# Side-chain preferences of a minibinder against S100-A9

The starting design is an 81-residue helical minibinder that rests its second and third helices against a mostly helical surface of protein S100-A9. Every structure and every effect on binding described here is a computational prediction, not a measurement.

Target sequence: MTCKMSQLERNIETIINTFHQYSVKLGHPDTLNQGEFKELVRKDLQNFLKKENKNEKVIEHIMEDLDTNADKQLSFEEFIMLMARLTWASHEKMHEGDEGPGHHHKPGLGEGTP

Starting binder sequence: SLEDLVRERIRLIEDFIDEVERDPDGDELDIGTLKGVRDIHQHALRRGASEYALRFLIIMGNAGITFVRKRRARKRAKKAQ

This is the structural model for those sequences.
């Protein structure tokens, strides 16, 4: 009667583990360089960022926007902010029609509904 | 309690959302970031998150506020050049 990890908690661990799978390849184990970020997005955010994955410069711009201290590395906290944006964009899509913001969050939301 | 700390983050984030929404130069990406963090916190509280999840949310809430503050400052500095 000790392990009570919910599905939400397992999903949090998956996010953490996914980040670390790419960040430990070179240099700083708690940050992603541009190559590692591109790889993560292409392999693990394929559906959410489907259109963006067609153009590496778009992925580079996404990383530059998230990189608030401009050190060309993405911290775990900055990566989590991308997750928050994708979560909100997906939530907005489920409720669209009332507010009408067809924003940059539409593409690559997964589920097969482009 | 950890739940109280998470509720405090929700309140701070909601205040920050209002601040950005009132700013004529407010950025929709910042609003989206803050609303995403708030949503995740609210969902976890509704489900009765464990200590592990609550500790993660406290870190995430702090990071979200700091991230948006830094991003807004960067944009102001760029505009002022």
């Amino acid at each position: 009667m000790t392990c009570k990890m919910s599905q939400l908690e397992r999903n949090i661990e998956t996010i953490i583990n996914t980040f670390h799978q790419y960040s430990v390849k070179l240099g700083h184990p708690d940050t992603l360089n541009q190559g590692e970020f591109k790889e993560l997005v292409r392999k693990d955010l394929q559906n959410f960022l489907k259109k963006e994955n067609k153009n590496e410069k778009v992925i580079e711009h996404i990383m530059e926007d998230l990189d608030t201290n401009a050190d060309k590395q993405l911290s775990f906290e900055e990566f989590i902010m991308l997750m928050a944006r994708l979560t909100w964009a997906s939530h907005e899509k489920m409720h669209e029609g009332d507010e009408g913001p067809g924003h940059h969050h539409k593409p690559g939301l997964g589920e097969g509904t482009p | 309690s950890l739940e109280d700390l998470v509720r405090e983050r929700i309140r701070l984030i909601e205040d920050f959302i209002d601040e950005v929404e009132r700013d004529p130069d407010g950025d929709e990406l910042d609003i989206g970031t803050l609303k995403g963090v708030r949503d995740i916190h609210q969902h976890a509280l509704r489900r009765g998150a464990s200590e592990y999840a609550l500790r993660f949310l406290i870190i995430m809430g702090n990071a979200g506020i700091t991230f948006v503050r830094k991003r807004r400052a960067r944009k102001r500095a760029k505009k002022a050049q």

On binder helix 2, Thr33 lies against target Met81 and hydrogen-bonds to target Arg85, while Lys35 and Asp39 meet target Trp88. Helix 3 sets Tyr52 against the target's N-terminal region, Phe56 on target Ile12, Ile16 and Phe76, and Phe67 among target Leu66, Thr68, Glu78, Met81 and Arg85. Further along, binder Arg71 forms a salt bridge with target Asp65.

All mutations are in the binder. Each variant is built from and compared with the incumbent, the best design up to that point.

## Helix 2 and the C-terminal part of helix 3

Asp39Leu with Leu57Met is predicted to stabilize the complex strongly. Asp39 lay against target Trp88, whereas leucine rests on target His91. On helix 3, position 57 goes from no consistent contact to grazing target Ile12, which binder Tyr52 now also meets. Replacing a carboxylate with a nonpolar group beside aromatic rings plausibly lowers the cost of shedding water, though the two mutations are not separated. Both are carried forward.

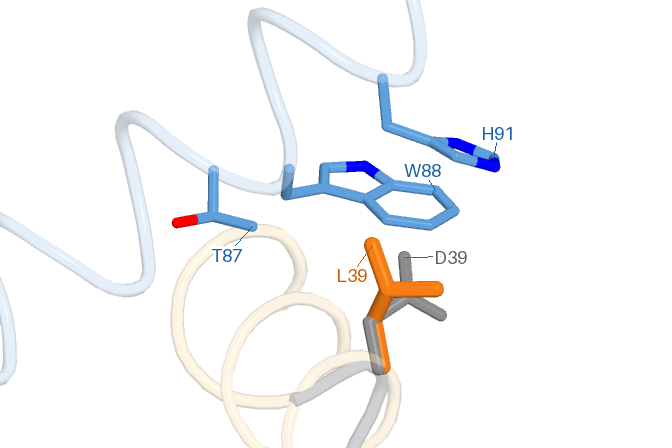
Asp39Leu, with the old side chain in gray, the new one in orange, and target Thr87, Trp88 and His91 in blue. Throughout, dashed lines are the polar contacts of just the one model drawn; some don't hold up in repeat predictions, and the text doesn't count them.

Pairing the reversion Leu39Asp with Arg74Lys gives a large predicted destabilization. The aspartate only brushes target Thr87 and His91, giving up leucine's packing. Lys74 keeps arginine's hydrogen bond to the target Asp67 backbone, adds one to that of Glu64 and touches target Thr68. Since position 74 loses no contact, the reversion is the likelier cause. The incumbent keeps Leu39 and Arg74.

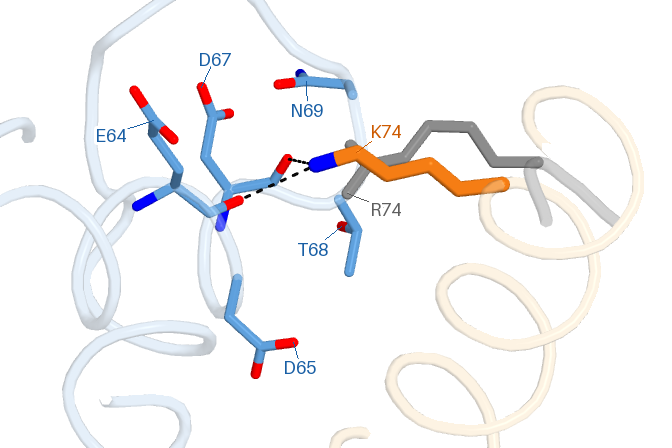
Arg74Lys beside target Glu64, Asp65, Asp67, Thr68 and Asn69.

Thr33Tyr is predicted to destabilize the complex and is not retained. Tyrosine contacts target Leu66, Met81 and Arg85, but exchanges threonine's hydrogen bond to Arg85 for one to target Asp65. The smaller residue and its original polar partner may suit this site better than a ring with greater reach.

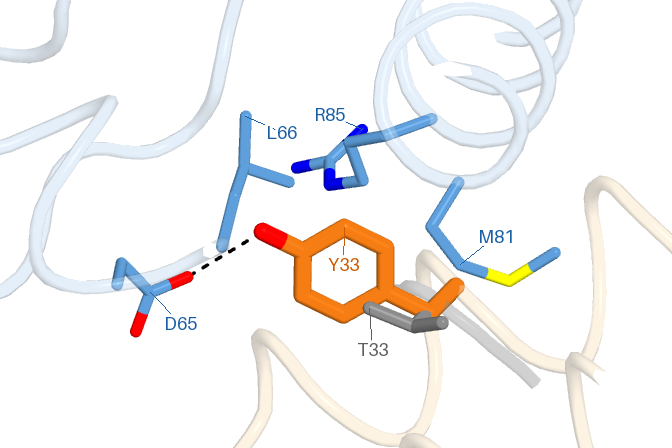
Thr33Tyr with target Asp65, Leu66, Met81 and Arg85.

## Hydrophobic patches and the middle of helix 3

With Phe56Val, the predicted complex is much less stable, so phenylalanine stays. In the incumbent its ring covers target Ile12, Phe76 and Ile80. The variant cannot be placed reliably on the target, leaving its contacts unknown. Valine is probably too short to span this hydrophobic patch, and its branched side chain is less suited to a helix.

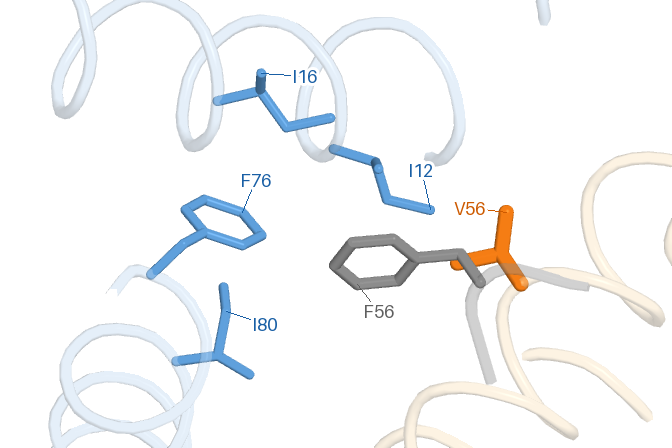
Phe56Val with target Ile12, Ile16, Phe76 and Ile80.

Gly32Met, on helix 2, is predicted to stabilize the complex and joins the incumbent. Glycine only skims target Ala84, Arg85 and Trp88, whereas methionine lies against the latter two. Binder Leu39 also gains contact with Trp88, and binder Arg71 hydrogen-bonds to the target Asp65 backbone. The flexible thioether side chain appears to fill unused space beside the indole ring.

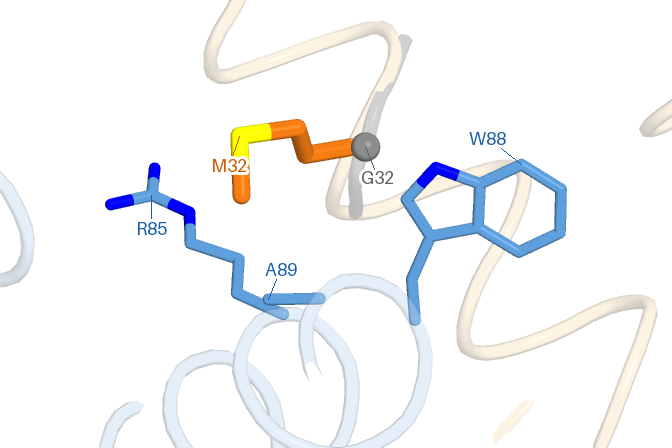
Gly32Met near target Arg85, Trp88 and Ala89.

Ala63Arg lowers the predicted stability of the complex and is set aside. Both residues touch target Glu77, but arginine forms no salt bridge with it, and binder Phe56 loses contact with target Phe76. The longer side chain may disturb the seating of helix 3 without any return from its charge.

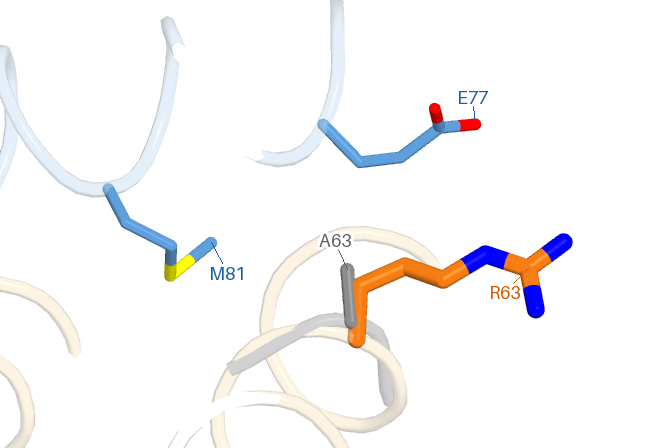
Ala63Arg beside target Glu77 and Met81.

Together, Gly61Ser and Gly64Ala leave predicted stability essentially unchanged. Position 61 has no lasting target contact as either residue. Ala64 turns a glancing contact with target Met81 into packing, and the backbone of binder Leu29 gains a hydrogen bond to target Arg85. These additions bring no evident benefit, and neither mutation is kept.

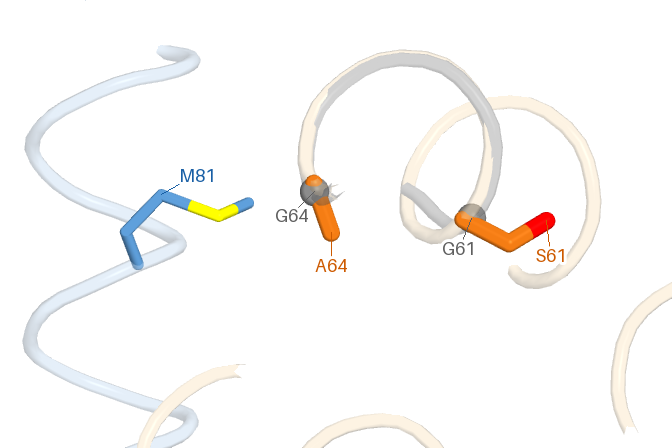
Gly64Ala and Gly61Ser with target Met81.

## The surfaces around target Met81 and Leu8

Thr33Leu with Phe67Tyr is predicted to destabilize the complex severely and is dropped. No dependable bound arrangement emerges. Both original residues touch target Met81, one from each helix. Leucine lacks the hydroxyl of Thr33, while tyrosine adds one to a well-packed ring, so either could contribute.

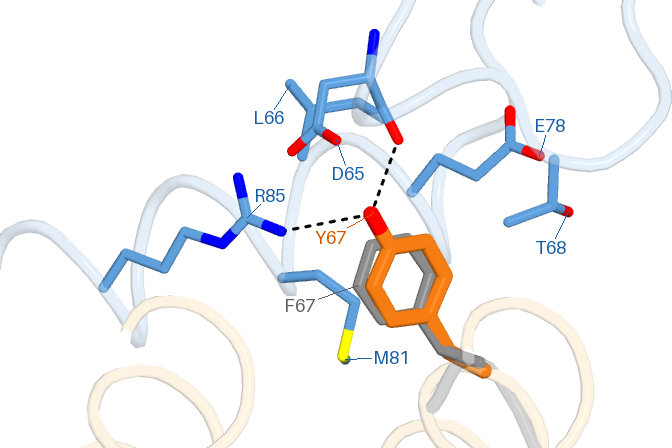
Phe67Tyr from the paired variant, with target Asp65, Leu66, Thr68, Glu78, Met81 and Arg85.

Phe67Tyr alone also produces a large predicted destabilization. The ring still meets target Leu66, Thr68, Glu78 and Met81, and tyrosine adds hydrogen bonds to target Arg85 and the Asp65 backbone. However, binder Arg71 loses its own bond to that backbone, and binder Ile40 leaves target Ala84. The hydroxyl may compete with an existing interaction while being costly to bury. Phe67 remains.

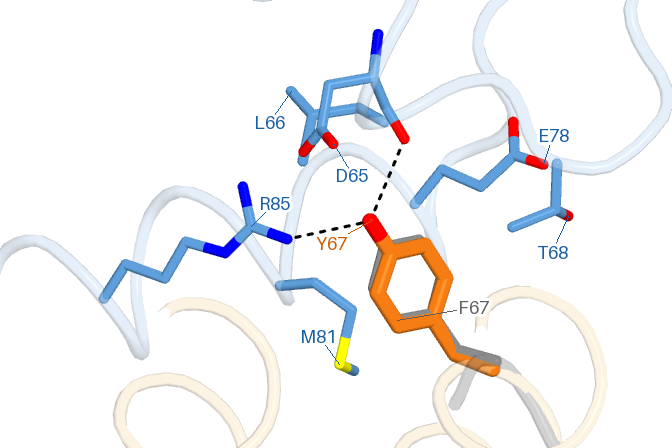
Phe67Tyr alone, among target Asp65, Leu66, Thr68, Glu78, Met81 and Arg85.

For Thr33Phe with Ala63His, the prediction is a far less stable complex, and neither is adopted. The model is too uncertain to show what replaces the contacts of Thr33 with target Met81 and Arg85, or of Ala63 with target Glu77. Rings at two compact sites could crowd the interface, but their separate effects are unknown.

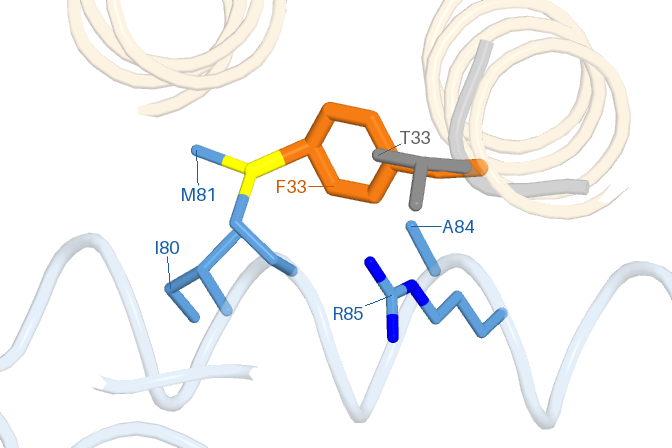
Thr33Phe with target Ile80, Met81, Ala84 and Arg85.

Ala49Leu, in the loop before helix 3, is predicted to destabilize the complex. Leucine packs against target Leu8, which alanine hardly reaches. Meanwhile binder Tyr52, Ala53 and Phe56 lose contact with target Glu13, Leu8 and Phe76, respectively. The local gain seems to displace the start of the helix, and Ala49 is retained.

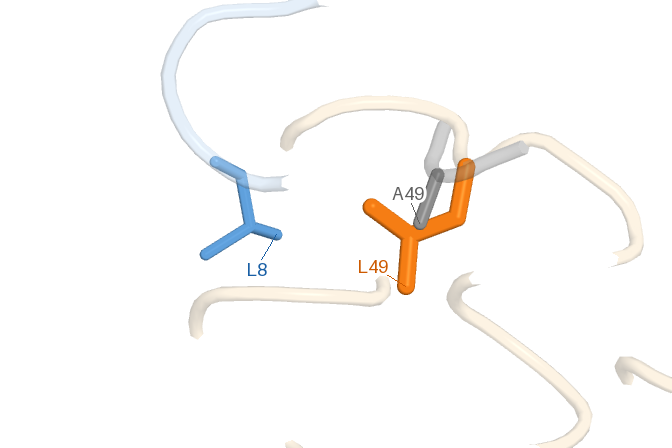
Ala49Leu next to target Leu8.

Gly64Ala by itself is predicted to be roughly neutral. As in the pair with Gly61Ser, the methyl group firms up contact with target Met81, and the binder Leu29 backbone bonds to target Arg85. The site apparently tolerates a methyl group without needing one, so the incumbent stands.

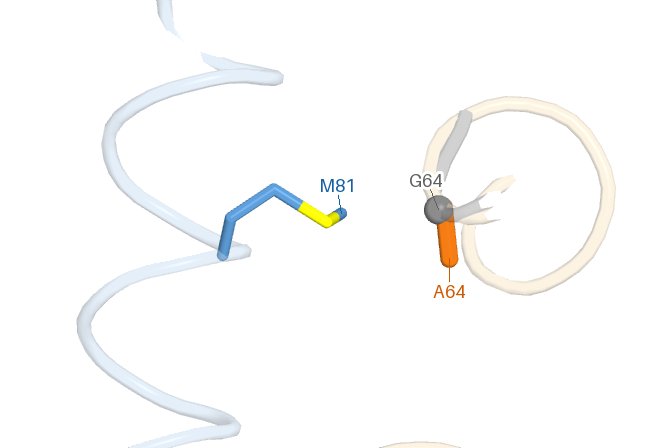
Gly64Ala beside target Met81.

Combining Thr33Ile with Arg71Lys sharply reduces predicted stability. Isoleucine keeps the contact with target Met81 but loses the hydrogen bond to Arg85. Lysine merely grazes target Asp65 and Thr68, without arginine's salt bridge or backbone hydrogen bond. Binder Leu39 and Ile40 also lose target Trp88 and Ala84, respectively. Preserving branching or charge does not preserve these polar links, and either mutation could be responsible. Both are discarded.

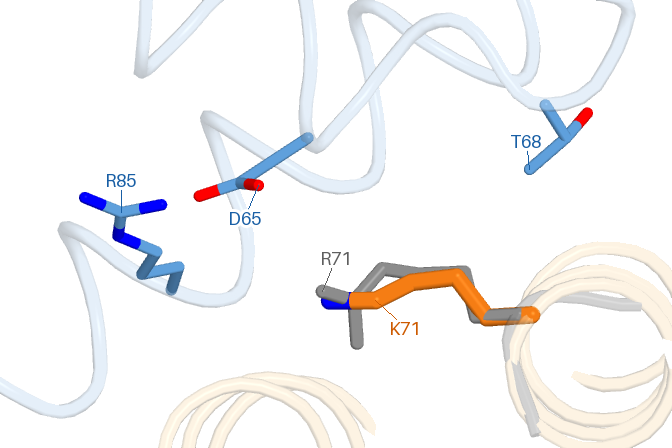
Arg71Lys with target Asp65, Thr68 and Arg85.

## The helix 2 face at target Ala84 and Trp88

Lys35His has little effect on predicted stability and is not carried forward. Histidine lies on target Trp88 as lysine does, although binder Leu39 loses its contact with that ring. An imidazole and an aliphatic stem seem to serve about equally here.

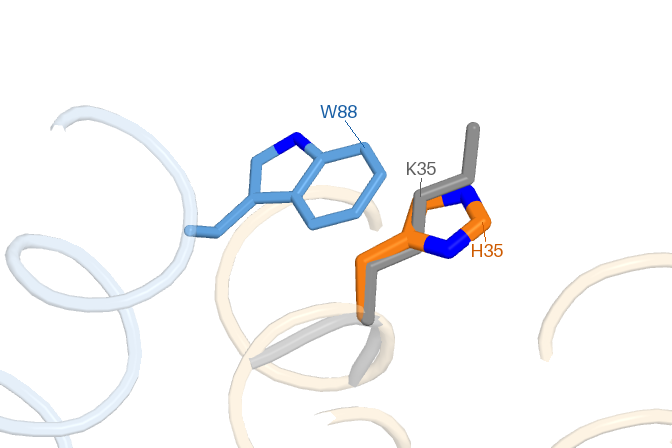
Lys35His beside target Trp88.

Gly36Met is predicted to destabilize the complex greatly. Glycine lightly touches target Ala84 and Trp88, while the methionine variant has no trustworthy placement. Unlike position 32, one helical turn away, this site may face the target too closely to admit a long side chain. Gly36 stays.

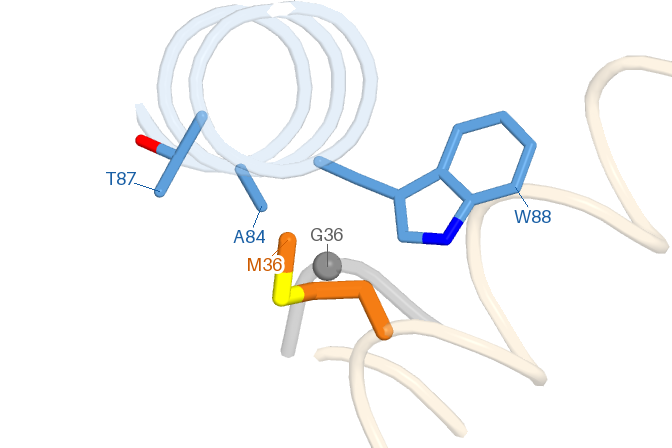
Gly36Met with target Ala84, Thr87 and Trp88.

Thr33Asp with Ile40Tyr brings a large predicted destabilization, leaving the incumbent in place. Thr33 normally engages target Met81 and Arg85, and Ile40 rests on target Ala84 and Thr87, but the variant's contacts cannot be assigned with confidence. A charge beside methionine or an oversized ring at position 40 could each explain the result.

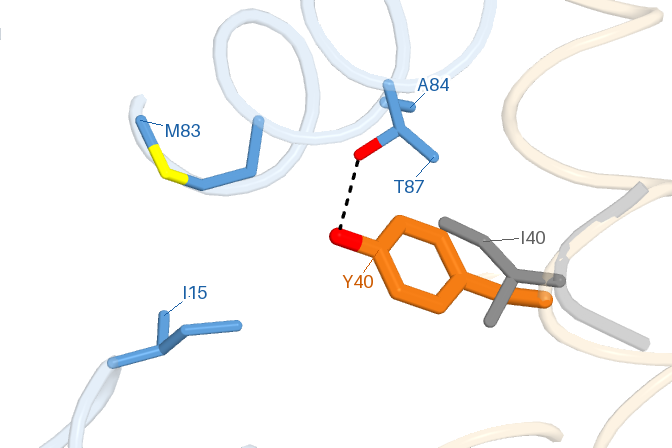
Ile40Tyr with target Ile15, Met83, Ala84 and Thr87.

## The interface as a whole

The highest-ranked design carries Gly32Met, Asp39Leu and Leu57Met. Its interface is modelled with confidence, and its complex is predicted to be far more stable than that of the starting design.

Final binder sequence: SLEDLVRERIRLIEDFIDEVERDPDGDELDIMTLKGVRLIHQHALRRGASEYALRFMIIMGNAGITFVRKRRARKRAKKAQ

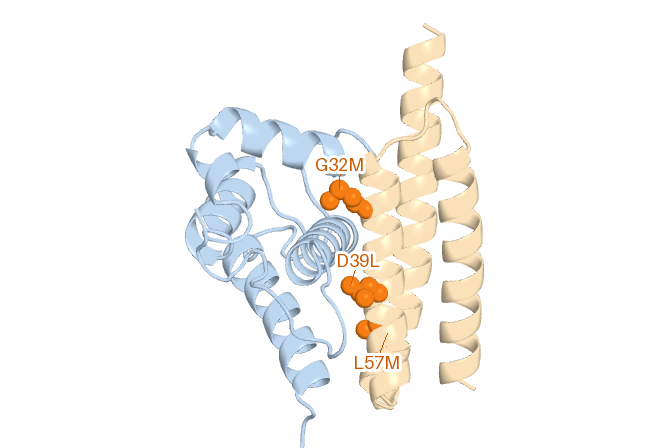
The final complex, with the target in pale blue, the binder in pale orange, and side chains that differ from the start as orange spheres.

The predictions favor nonpolar side chains around target Trp88 and His91: methionine at binder position 32 and probably leucine at 39, which is never varied alone. On helix 3 they favor phenylalanine at both 56 and 67, the first over target Ile12 and Phe76, the second against target Leu66 and Met81. The preferred polar links run from binder Thr33 to target Arg85 and, on less direct evidence, from binder Arg71 to target Asp65.

Binder positions 35, 61 and 64 tolerate the modest changes examined. The predictions argue against bulky residues at 33, 36, 49 and 63, a short side chain at 56 and an added hydroxyl at 67. Extra contact appears useful where it fills free space without displacing the interactions around it.